The target is a PqqD family protein from an unclassified member of the Elusimicrobiota, and the sequence used may be a single domain of it. The binding site spans a set of β-strands, their adjoining loops and a neighbouring helical surface.

Target sequence: MPGAEAVTWRKTGDEAVILNLETSEYYSANETGTFIWEQLNAGRKAGRIAAALAEEYGIPSEQAQRDTQAFLADLARLKIIGPEALK

The binder is an antibody Fv with the starting sequence: VH: EVQLVQSGAEVKKPGASVKVSCKASGYTSDFYVMHWVRQAPGQGLEWIGGIFPEKAFTYYRRKFQGRVTMTADTSTSTVYMELSSLRSEDTAVYYCARIDLDAPEGRHALAYWGQGTLVTVSS VL: DVQVTQSPSSLSASVGDRVTITCRSSQSVDSPYFRIYLSWYLHKPGKAPQLLIYDASKRASGVPDRFSGSGSGTDFTLTISSLQPEDFATYYCLQNRGFPLTFGQGTKVEIK

Co-folded model of the target and the binder:
């Protein structure tokens, strides 16, 4: 599983570019994805991230939870994060 | 704006090696991927591989694995592609093409291309 | 690996014609959280390829308005609304989600 050493990233403008050195793939997260990514890299758990997303973008709590979980699940599927981050 | 200038045309015999350079000038970023793409006569564009110099990371298309080496000299903003054990089928124009991961327009697209280097492999 | 297939392989057209070229990827190249990884290039003999469209639908700097891109998921289209003499060339789509990159096989647009 990729760890921090197998993933490198930089924020350019409002978007994070994430490179998975193990899979040789790279991704540009959009604005929403970048917000979630930054919260995750600050050590926040999924519930705190969803709450922060709801507050930042003024969206319903249930929507923010779905968006956060969907993005984190995508990151796990792409081997950018471990499954523990989904909790 | 980035400009990419490649080394000049080469004529090689089968079994030899060729090393093509690609020098970037103008505004340059350390957060980029340099790709190599070739076009043989009558064929489409064919990706060969790429290098991410910041991490010294390379990835080569399977058909070239074992024959291609890509390196970078960050002090001169130059990347190199060396192709060994040349065959007549390797006759092509070789292009370097750059993705600046710092730039929105070029982040996932090959926005900057070198002028191309003709490599001719003949007996 | 994601593969892309262009259609048609070639076409003949006259100046002023509307031209449509399609590109189909074997896997979706877009997502609600990531940018779209499909781009279009023009290539003429003796010249380097030229980026026309990035992120499926956005024109690169200096590209005329007659070029447009559309599509999402697996199906993408390049349209030239009114073909000009300088547009006779070979066109390629490219998927790029990191290594490896995959070009379509090309579409040659020839004068009728």

All structures and changes in binding described here are computed, not measured. Numbering is sequential along each chain and follows no antibody scheme. Binder residues are labelled heavy-chain or light-chain, and all others belong to the target. Each design is built on, and compared with, the best design so far, and substitutions are kept only where stated.

## Design 1

The light chain takes isoleucine in place of Tyr33 and tyrosine in place of Phe34, both in CDR-L1. The original tyrosine lies against target Thr32, Gly33, Asp67, Ala70 and Phe71, and the phenylalanine against Tyr27, Ala29, Phe71 and Leu78. The pair is a predicted loss for binding. Isoleucine covers less of the helices and the new tyrosine only grazes the target, so poorer packing at either position could be responsible.

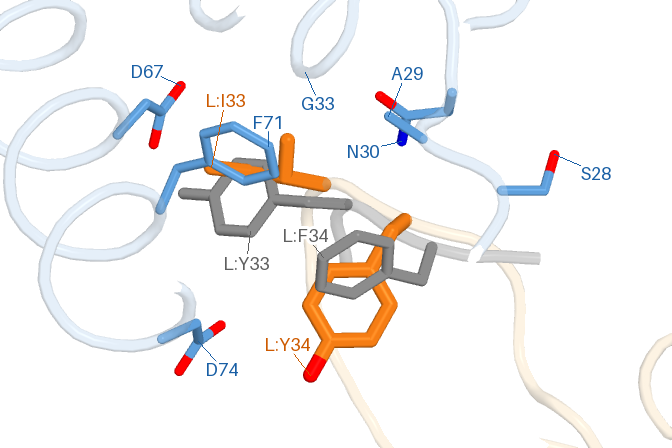
Isoleucine and tyrosine in place of light-chain Tyr33 and Phe34, with old side chains gray, new ones orange and target residues, including Asn30, Asp67 and Phe71, blue. Throughout, dashed lines are the polar contacts of just the one model drawn; only those that persist from model to model count as bonds in the text.

## Design 2

Lysine stands in place of light-chain Tyr37, a CDR-L1 residue resting on target Tyr27. In the model, the substitution appears neutral. Lysine keeps that contact and hydrogen-bonds to the Tyr26 backbone, perhaps offsetting contacts lost elsewhere.

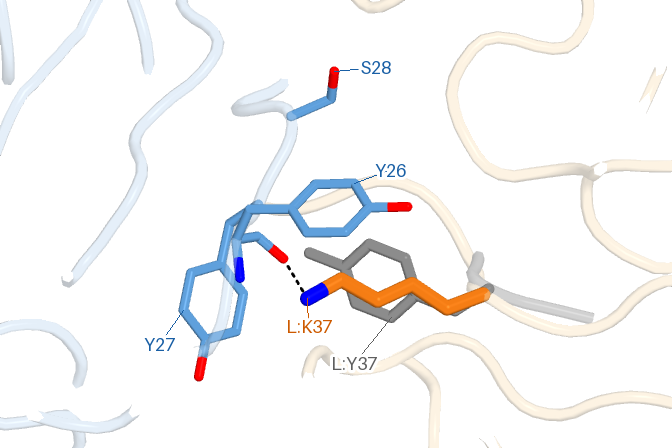
Lysine in place of light-chain Tyr37, with target Tyr26, Tyr27 and Ser28.

## Design 3

CDR-H3 takes leucine in place of heavy-chain Asp102, which forms a salt bridge with target Arg10 and touches Thr12. Predicted affinity improves, and the substitution is kept. Leucine packs against both residues and adds a backbone hydrogen bond to Thr12. Covering their nonpolar portions may be worth more than a charge pair that must compete with water.

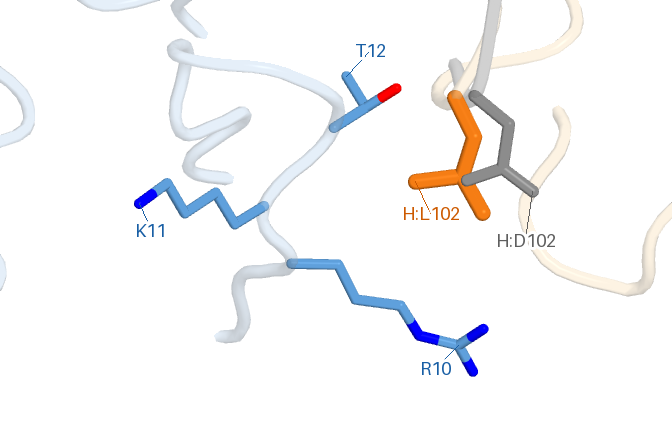
Leucine in place of heavy-chain Asp102, with target Arg10, Lys11 and Thr12.

## Design 4

Isoleucine in place of heavy-chain Val33 (CDR-H1) accompanies phenylalanine in place of light-chain Tyr33. The valine has no stable target contact, while the tyrosine lies on the helices and hydrogen-bonds to Asp67. The variant is modelled as an improved binder, and both substitutions are carried forward. Isoleucine reaches target Tyr26, and phenylalanine keeps the helical packing without the bond to Asp67. Either or both may improve the nonpolar fit.

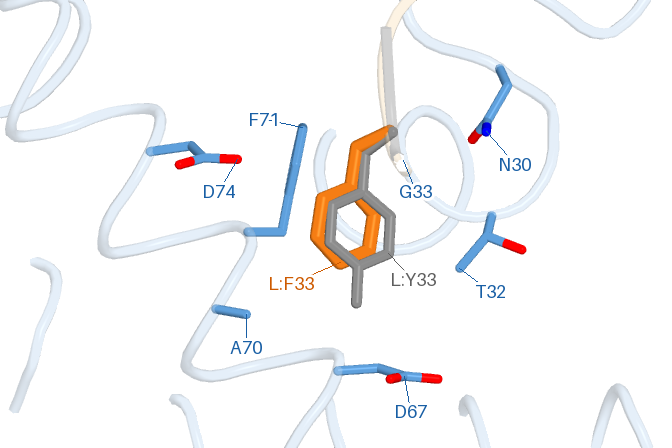
Phenylalanine in place of light-chain Tyr33, with target Thr32, Asp67, Ala70 and Phe71.

## Design 5

Leucine stands in place of light-chain Phe33, which contacts target Thr32, Asp67, Ala70 and Phe71. The computed consequence for complex formation is a large loss. The backbone bond to Asn30 survives, but packing shrinks to Phe71, suggesting that spanning this surface takes an aromatic ring.

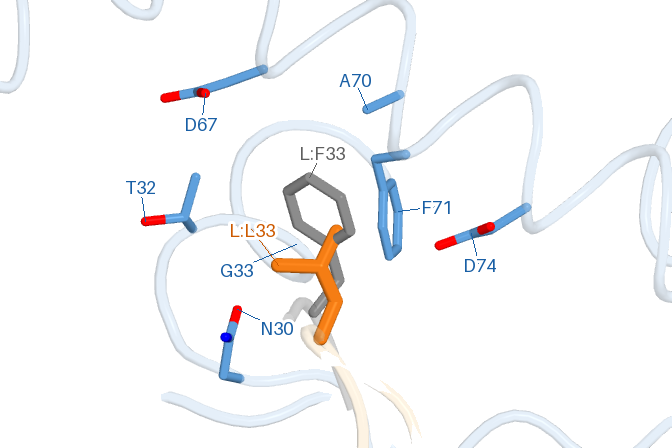
Leucine in place of light-chain Phe33, with target Asn30, Thr32, Asp67 and Phe71.

## Design 6

This design has tyrosine in place of heavy-chain Phe57 (CDR-H2) and glutamine in place of light-chain Asn96 (CDR-L3). The phenylalanine touches target Leu21 and Ser24, and the asparagine hydrogen-bonds to Tyr26. Together the changes sharply decrease predicted affinity. Glutamine keeps the bond, but tyrosine loses Ser24, and heavy-chain packing on Thr8 and Leu19 thins. Neither substitution can be blamed alone.

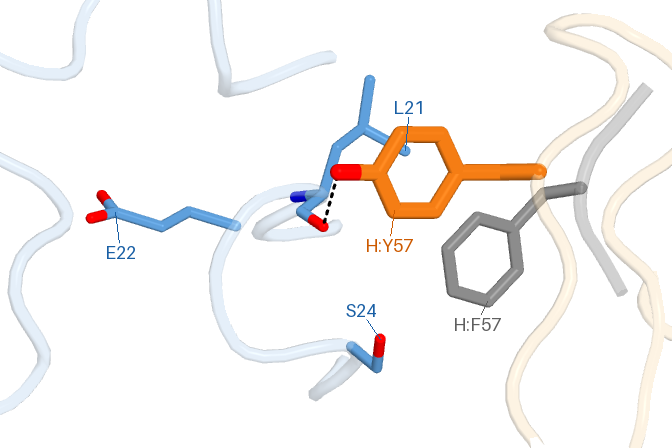
Tyrosine in place of heavy-chain Phe57, with target Leu21, Glu22 and Ser24.

## Design 7

CDR-L1 takes arginine in place of light-chain Pro32, whose backbone hydrogen-bonds to target Asn30. The substitution is predicted to be binding-neutral. Arginine retains that bond and adds a salt bridge with Asp67, a benefit possibly cancelled by the loss of proline's rigidity.

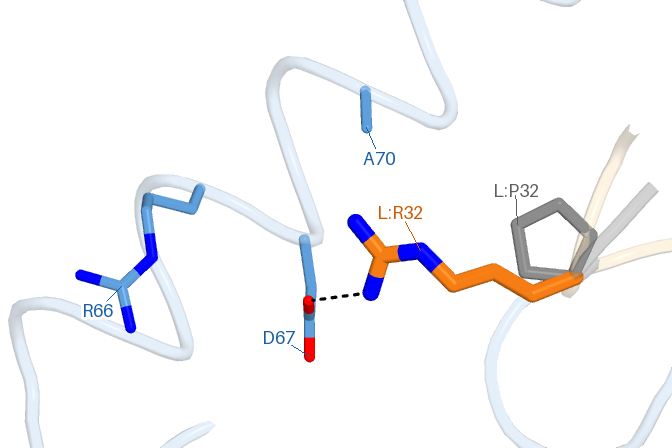
Arginine in place of light-chain Pro32, with target Arg66, Asp67 and Ala70.

## Design 8

Tyrosine stands in place of light-chain Gly98, a CDR-L3 residue that just brushes target Ser24, Glu25 and Tyr26. In the model, this appears to compromise binding severely. The ring meets Glu25, while the heavy chain loses contacts with Thr8, Leu19 and Ser24. The added bulk probably shifts how the Fv sits.

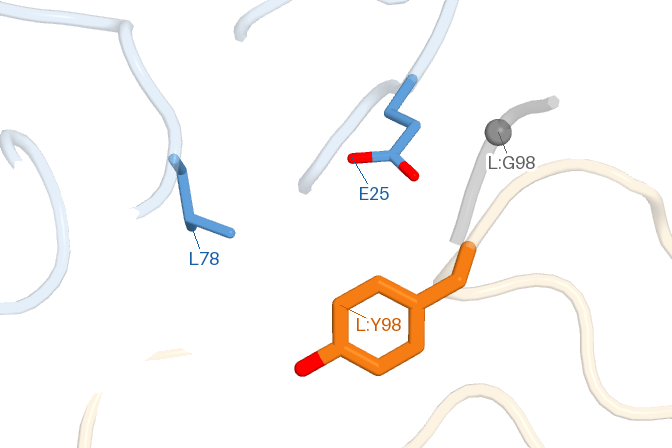
Tyrosine in place of light-chain Gly98, with target Glu25 and Leu78 and the old binder superposed on the new pose.

## Design 9

Tryptophan appears in place of both heavy-chain Phe57, which contacts target Leu21 and Ser24, and light-chain Phe99 (CDR-L3), which packs and pairs backbones with Ser24. Expected affinity declines steeply. The light-chain tryptophan preserves its contacts, whereas the heavy-chain one loses Ser24. The larger rings may fit this edge poorly, though their effects are not separated.

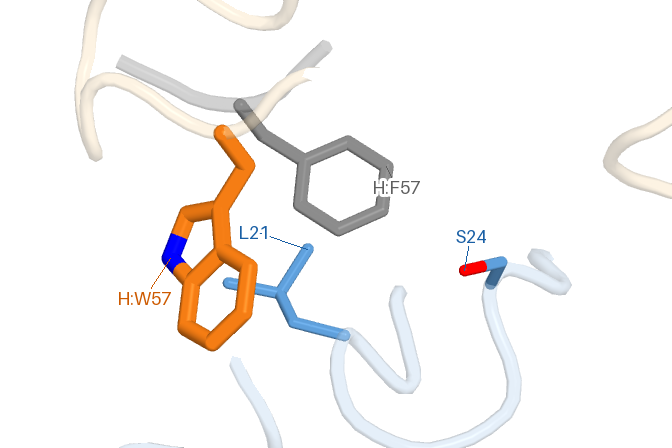
Tryptophan in place of heavy-chain Phe57, with target Leu21 and Ser24.

## Design 10

CDR-H2 takes valine in place of heavy-chain Phe52, which covers target Thr8, Leu19 and Leu21. The variant is modelled as a much poorer binder. Valine only skims Leu19 and seems too short to fill this largely hydrophobic patch.

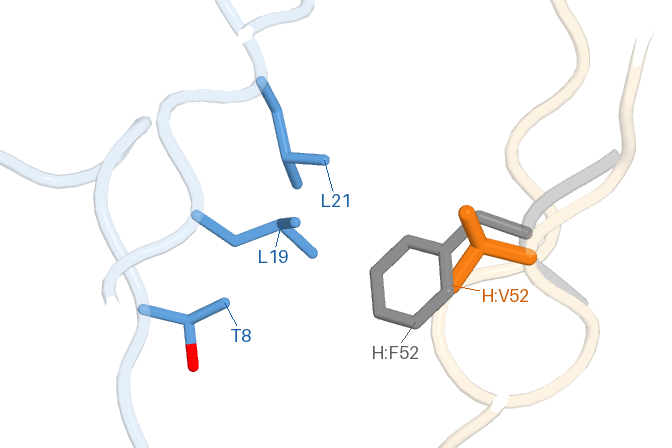
Valine in place of heavy-chain Phe52, with target Thr8, Leu19 and Leu21.

## Design 11

Lysine stands in place of light-chain Arg97 (CDR-L3), which forms a salt bridge with target Glu25, pairs backbones with Tyr26 and touches Tyr27. No appreciable difference in complex formation is predicted. Lysine maintains these interactions, so either cation apparently serves.

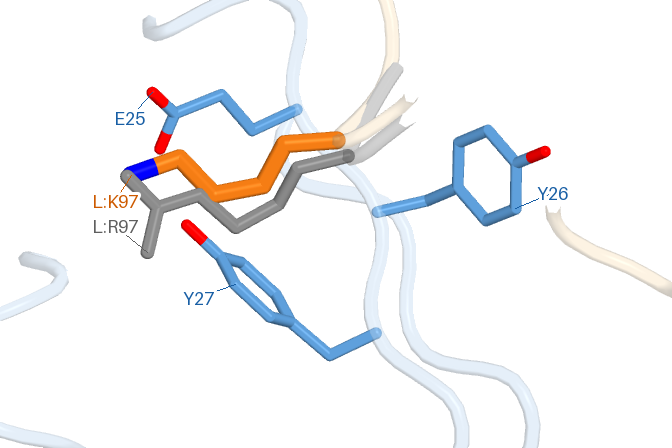
Lysine in place of light-chain Arg97, with target Glu25, Tyr26 and Tyr27.

## Design 12

CDR-L1 takes threonine in place of light-chain Arg35, which forms a salt bridge with target Glu15 and both packs and pairs backbones with Ser28. The change decreases predicted affinity. Threonine keeps only the backbone bond, suggesting that arginine's charge and reach matter.

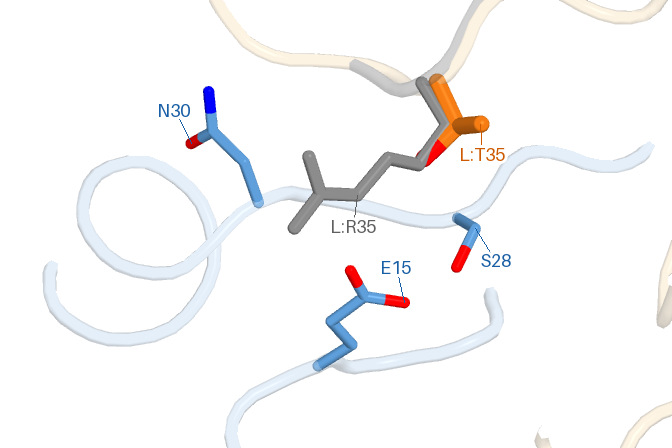
Threonine in place of light-chain Arg35, with target Glu15, Ser28 and Asn30.

## Design 13

Glycine stands in place of the same light-chain Arg35, the partner of target Glu15 and Ser28. This is a large predicted loss for binding. Both the salt bridge and the backbone bond disappear. Glycine's flexibility may loosen the loop, which would explain why it costs more than threonine.

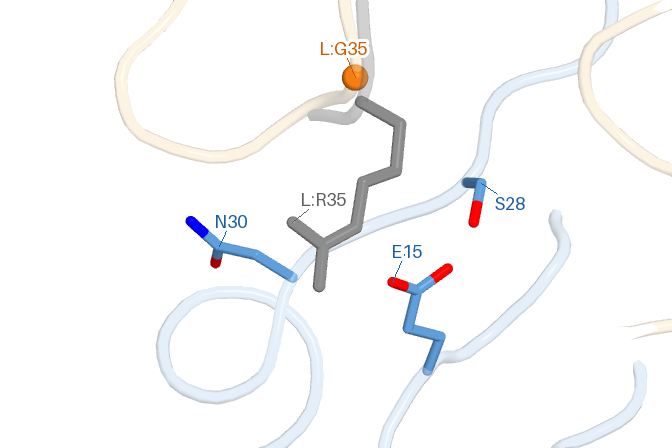
Glycine in place of light-chain Arg35, with target Glu15, Ser28 and Asn30.

## Design 14

CDR-H3 takes serine in place of heavy-chain Leu101 and tyrosine in place of heavy-chain Arg107. The leucine covers target Val17, Leu19 and Tyr26. The arginine touches Thr12 and Val17, pairs with Glu15 and hydrogen-bonds to Tyr26 and Ser28. In the model, the pair appears to compromise binding. Serine touches only Thr12, tyrosine only Val17, and heavy-chain Leu102 disengages. Lost packing and lost polar bonds could both contribute.

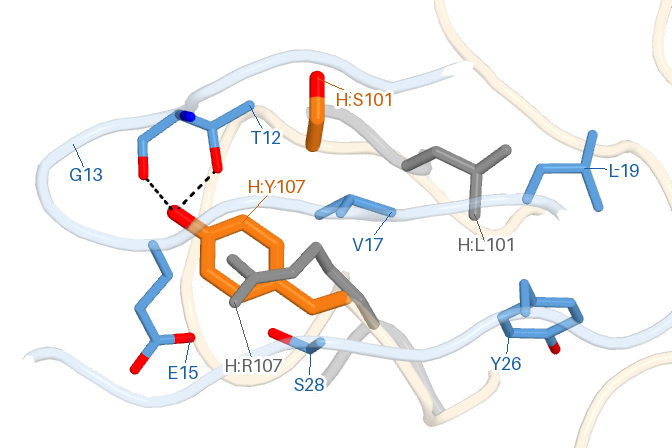
Serine and tyrosine in place of heavy-chain Leu101 and Arg107, with target Thr12, Glu15, Val17 and Tyr26.

## Design 15

Arginine stands in place of heavy-chain Phe57, which rests on target Leu21 and Ser24. Computed affinity declines sharply. Arginine packs against Leu21 and bonds to its backbone but loses Ser24, and other heavy-chain contacts with Thr8 and Leu19 lapse. A flexible, charged side chain probably supports this cluster poorly.

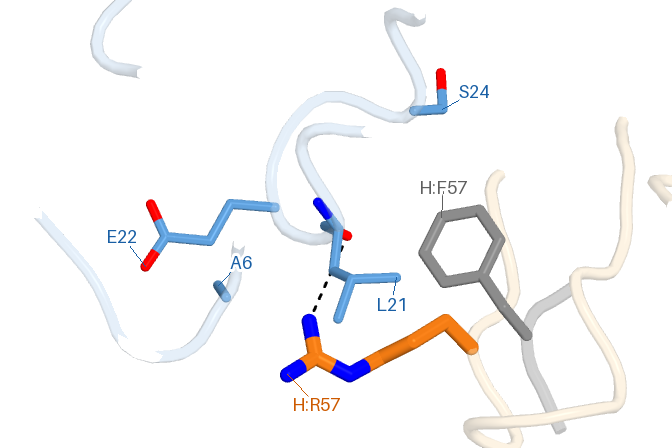
Arginine in place of heavy-chain Phe57, with target Leu21, Glu22 and Ser24.

## Design 16

CDR-H2 takes tyrosine in place of heavy-chain Glu54, a salt-bridge partner of target Arg10. The variant is modelled as an improved binder and becomes the best design so far. Tyrosine lies against Arg10, and heavy-chain Phe31 gains contact with Trp9. As in design 3, packing on this arginine seems preferable to a charge pair, here possibly through cation–π attraction.

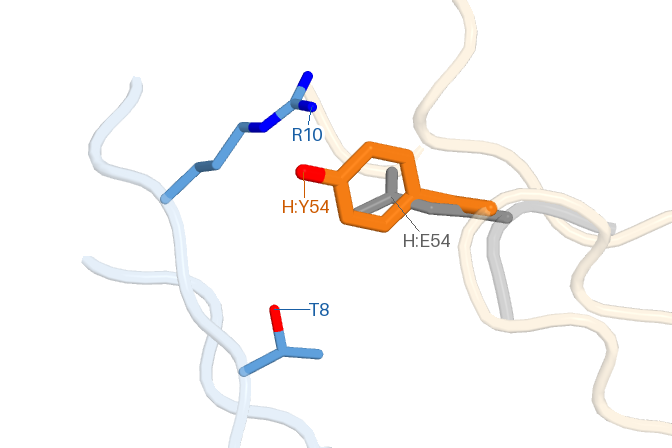
Tyrosine in place of heavy-chain Glu54, with target Thr8 and Arg10.

## Design 17

Isoleucine in place of heavy-chain Leu101 accompanies tyrosine in place of light-chain Arg35. The leucine contacts target Val17, Leu19 and Tyr26, and the arginine Glu15 and Ser28. The predicted consequence for complex formation is a large loss. Isoleucine misses Tyr26, while tyrosine packs broadly but cannot form the Glu15 salt bridge. Either deficit may outweigh the added contact.

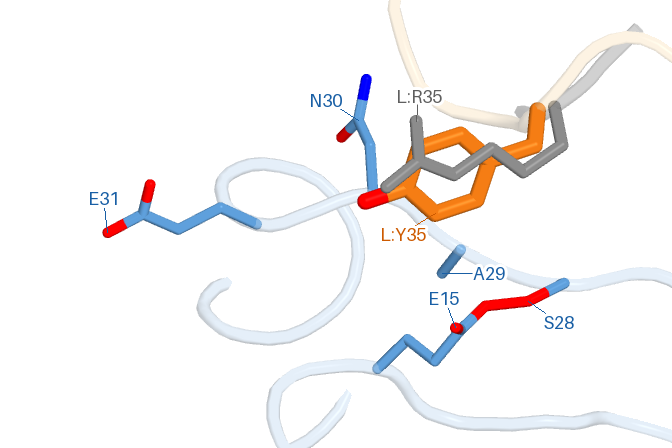
Tyrosine in place of light-chain Arg35, with target Glu15, Ser28, Ala29 and Asn30.

## Design 18

CDR-H2 takes tyrosine in place of heavy-chain Phe52 and glutamate in place of heavy-chain Lys55. Both original residues touch target Thr8 and Leu21, and the phenylalanine also reaches Leu19. The changes greatly decrease expected affinity. Tyrosine retains only Leu19 and glutamate only Leu21. The added hydroxyl, the reversed charge or both may disturb this patch.

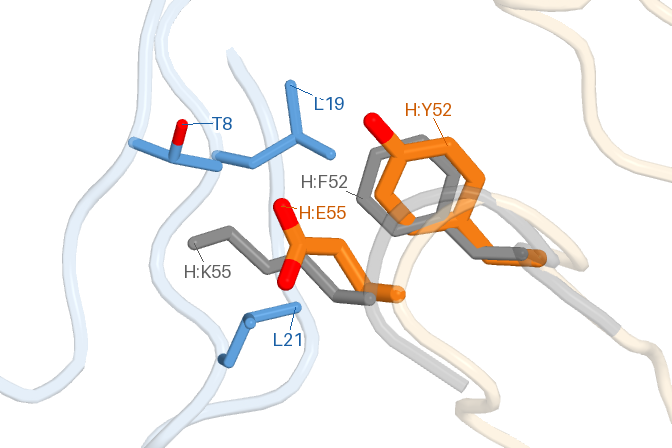
Tyrosine and glutamate in place of heavy-chain Phe52 and Lys55, with target Thr8, Leu19 and Leu21.

## The best design and its interface

Design 16 is the best overall and is predicted, with a confidently modelled interface, to bind far better than the start. It differs from the start by heavy-chain Ile33, Tyr54 and Leu102 and light-chain Phe33.

Final sequence: VH: EVQLVQSGAEVKKPGASVKVSCKASGYTSDFYIMHWVRQAPGQGLEWIGGIFPYKAFTYYRRKFQGRVTMTADTSTSTVYMELSSLRSEDTAVYYCARIDLLAPEGRHALAYWGQGTLVTVSS VL: DVQVTQSPSSLSASVGDRVTITCRSSQSVDSPFFRIYLSWYLHKPGKAPQLLIYDASKRASGVPDRFSGSGSGTDFTLTISSLQPEDFATYYCLQNRGFPLTFGQGTKVEIK

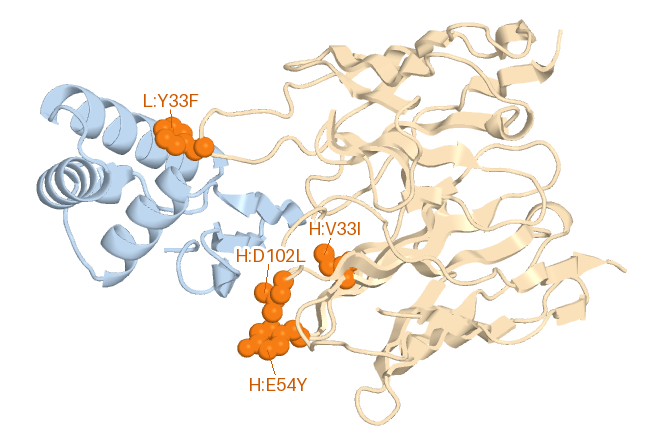
The final complex, with the target pale blue, the binder pale orange and side chains that differ from the start as orange spheres.

The predictions favor closely fitted nonpolar side chains across this target. Heavy-chain Phe52 and Phe57 cover the patch around Leu19 and Leu21, heavy-chain Leu101 and Ile33 meet Tyr26, and light-chain Phe33 and Phe34 engage the helical surface around Phe71. Near Arg10, they favor an aromatic ring at heavy-chain position 54 and an aliphatic side chain at heavy-chain position 102, while heavy-chain Asp30 retains a salt bridge.

They also favor long cations beside Glu15, most clearly light-chain Arg35 and possibly heavy-chain Arg107, while either arginine or lysine serves beside Glu25. Light-chain backbone bonds to Ser24, Tyr26, Ser28 and Asn30 appear worth preserving. The predictions disfavor smaller aliphatic residues at heavy-chain position 52 or light-chain position 33, bulk at light-chain Gly98, and glycine at light-chain position 35. Every design that replaces heavy-chain Phe57 also fares much worse, although only arginine is tested alone.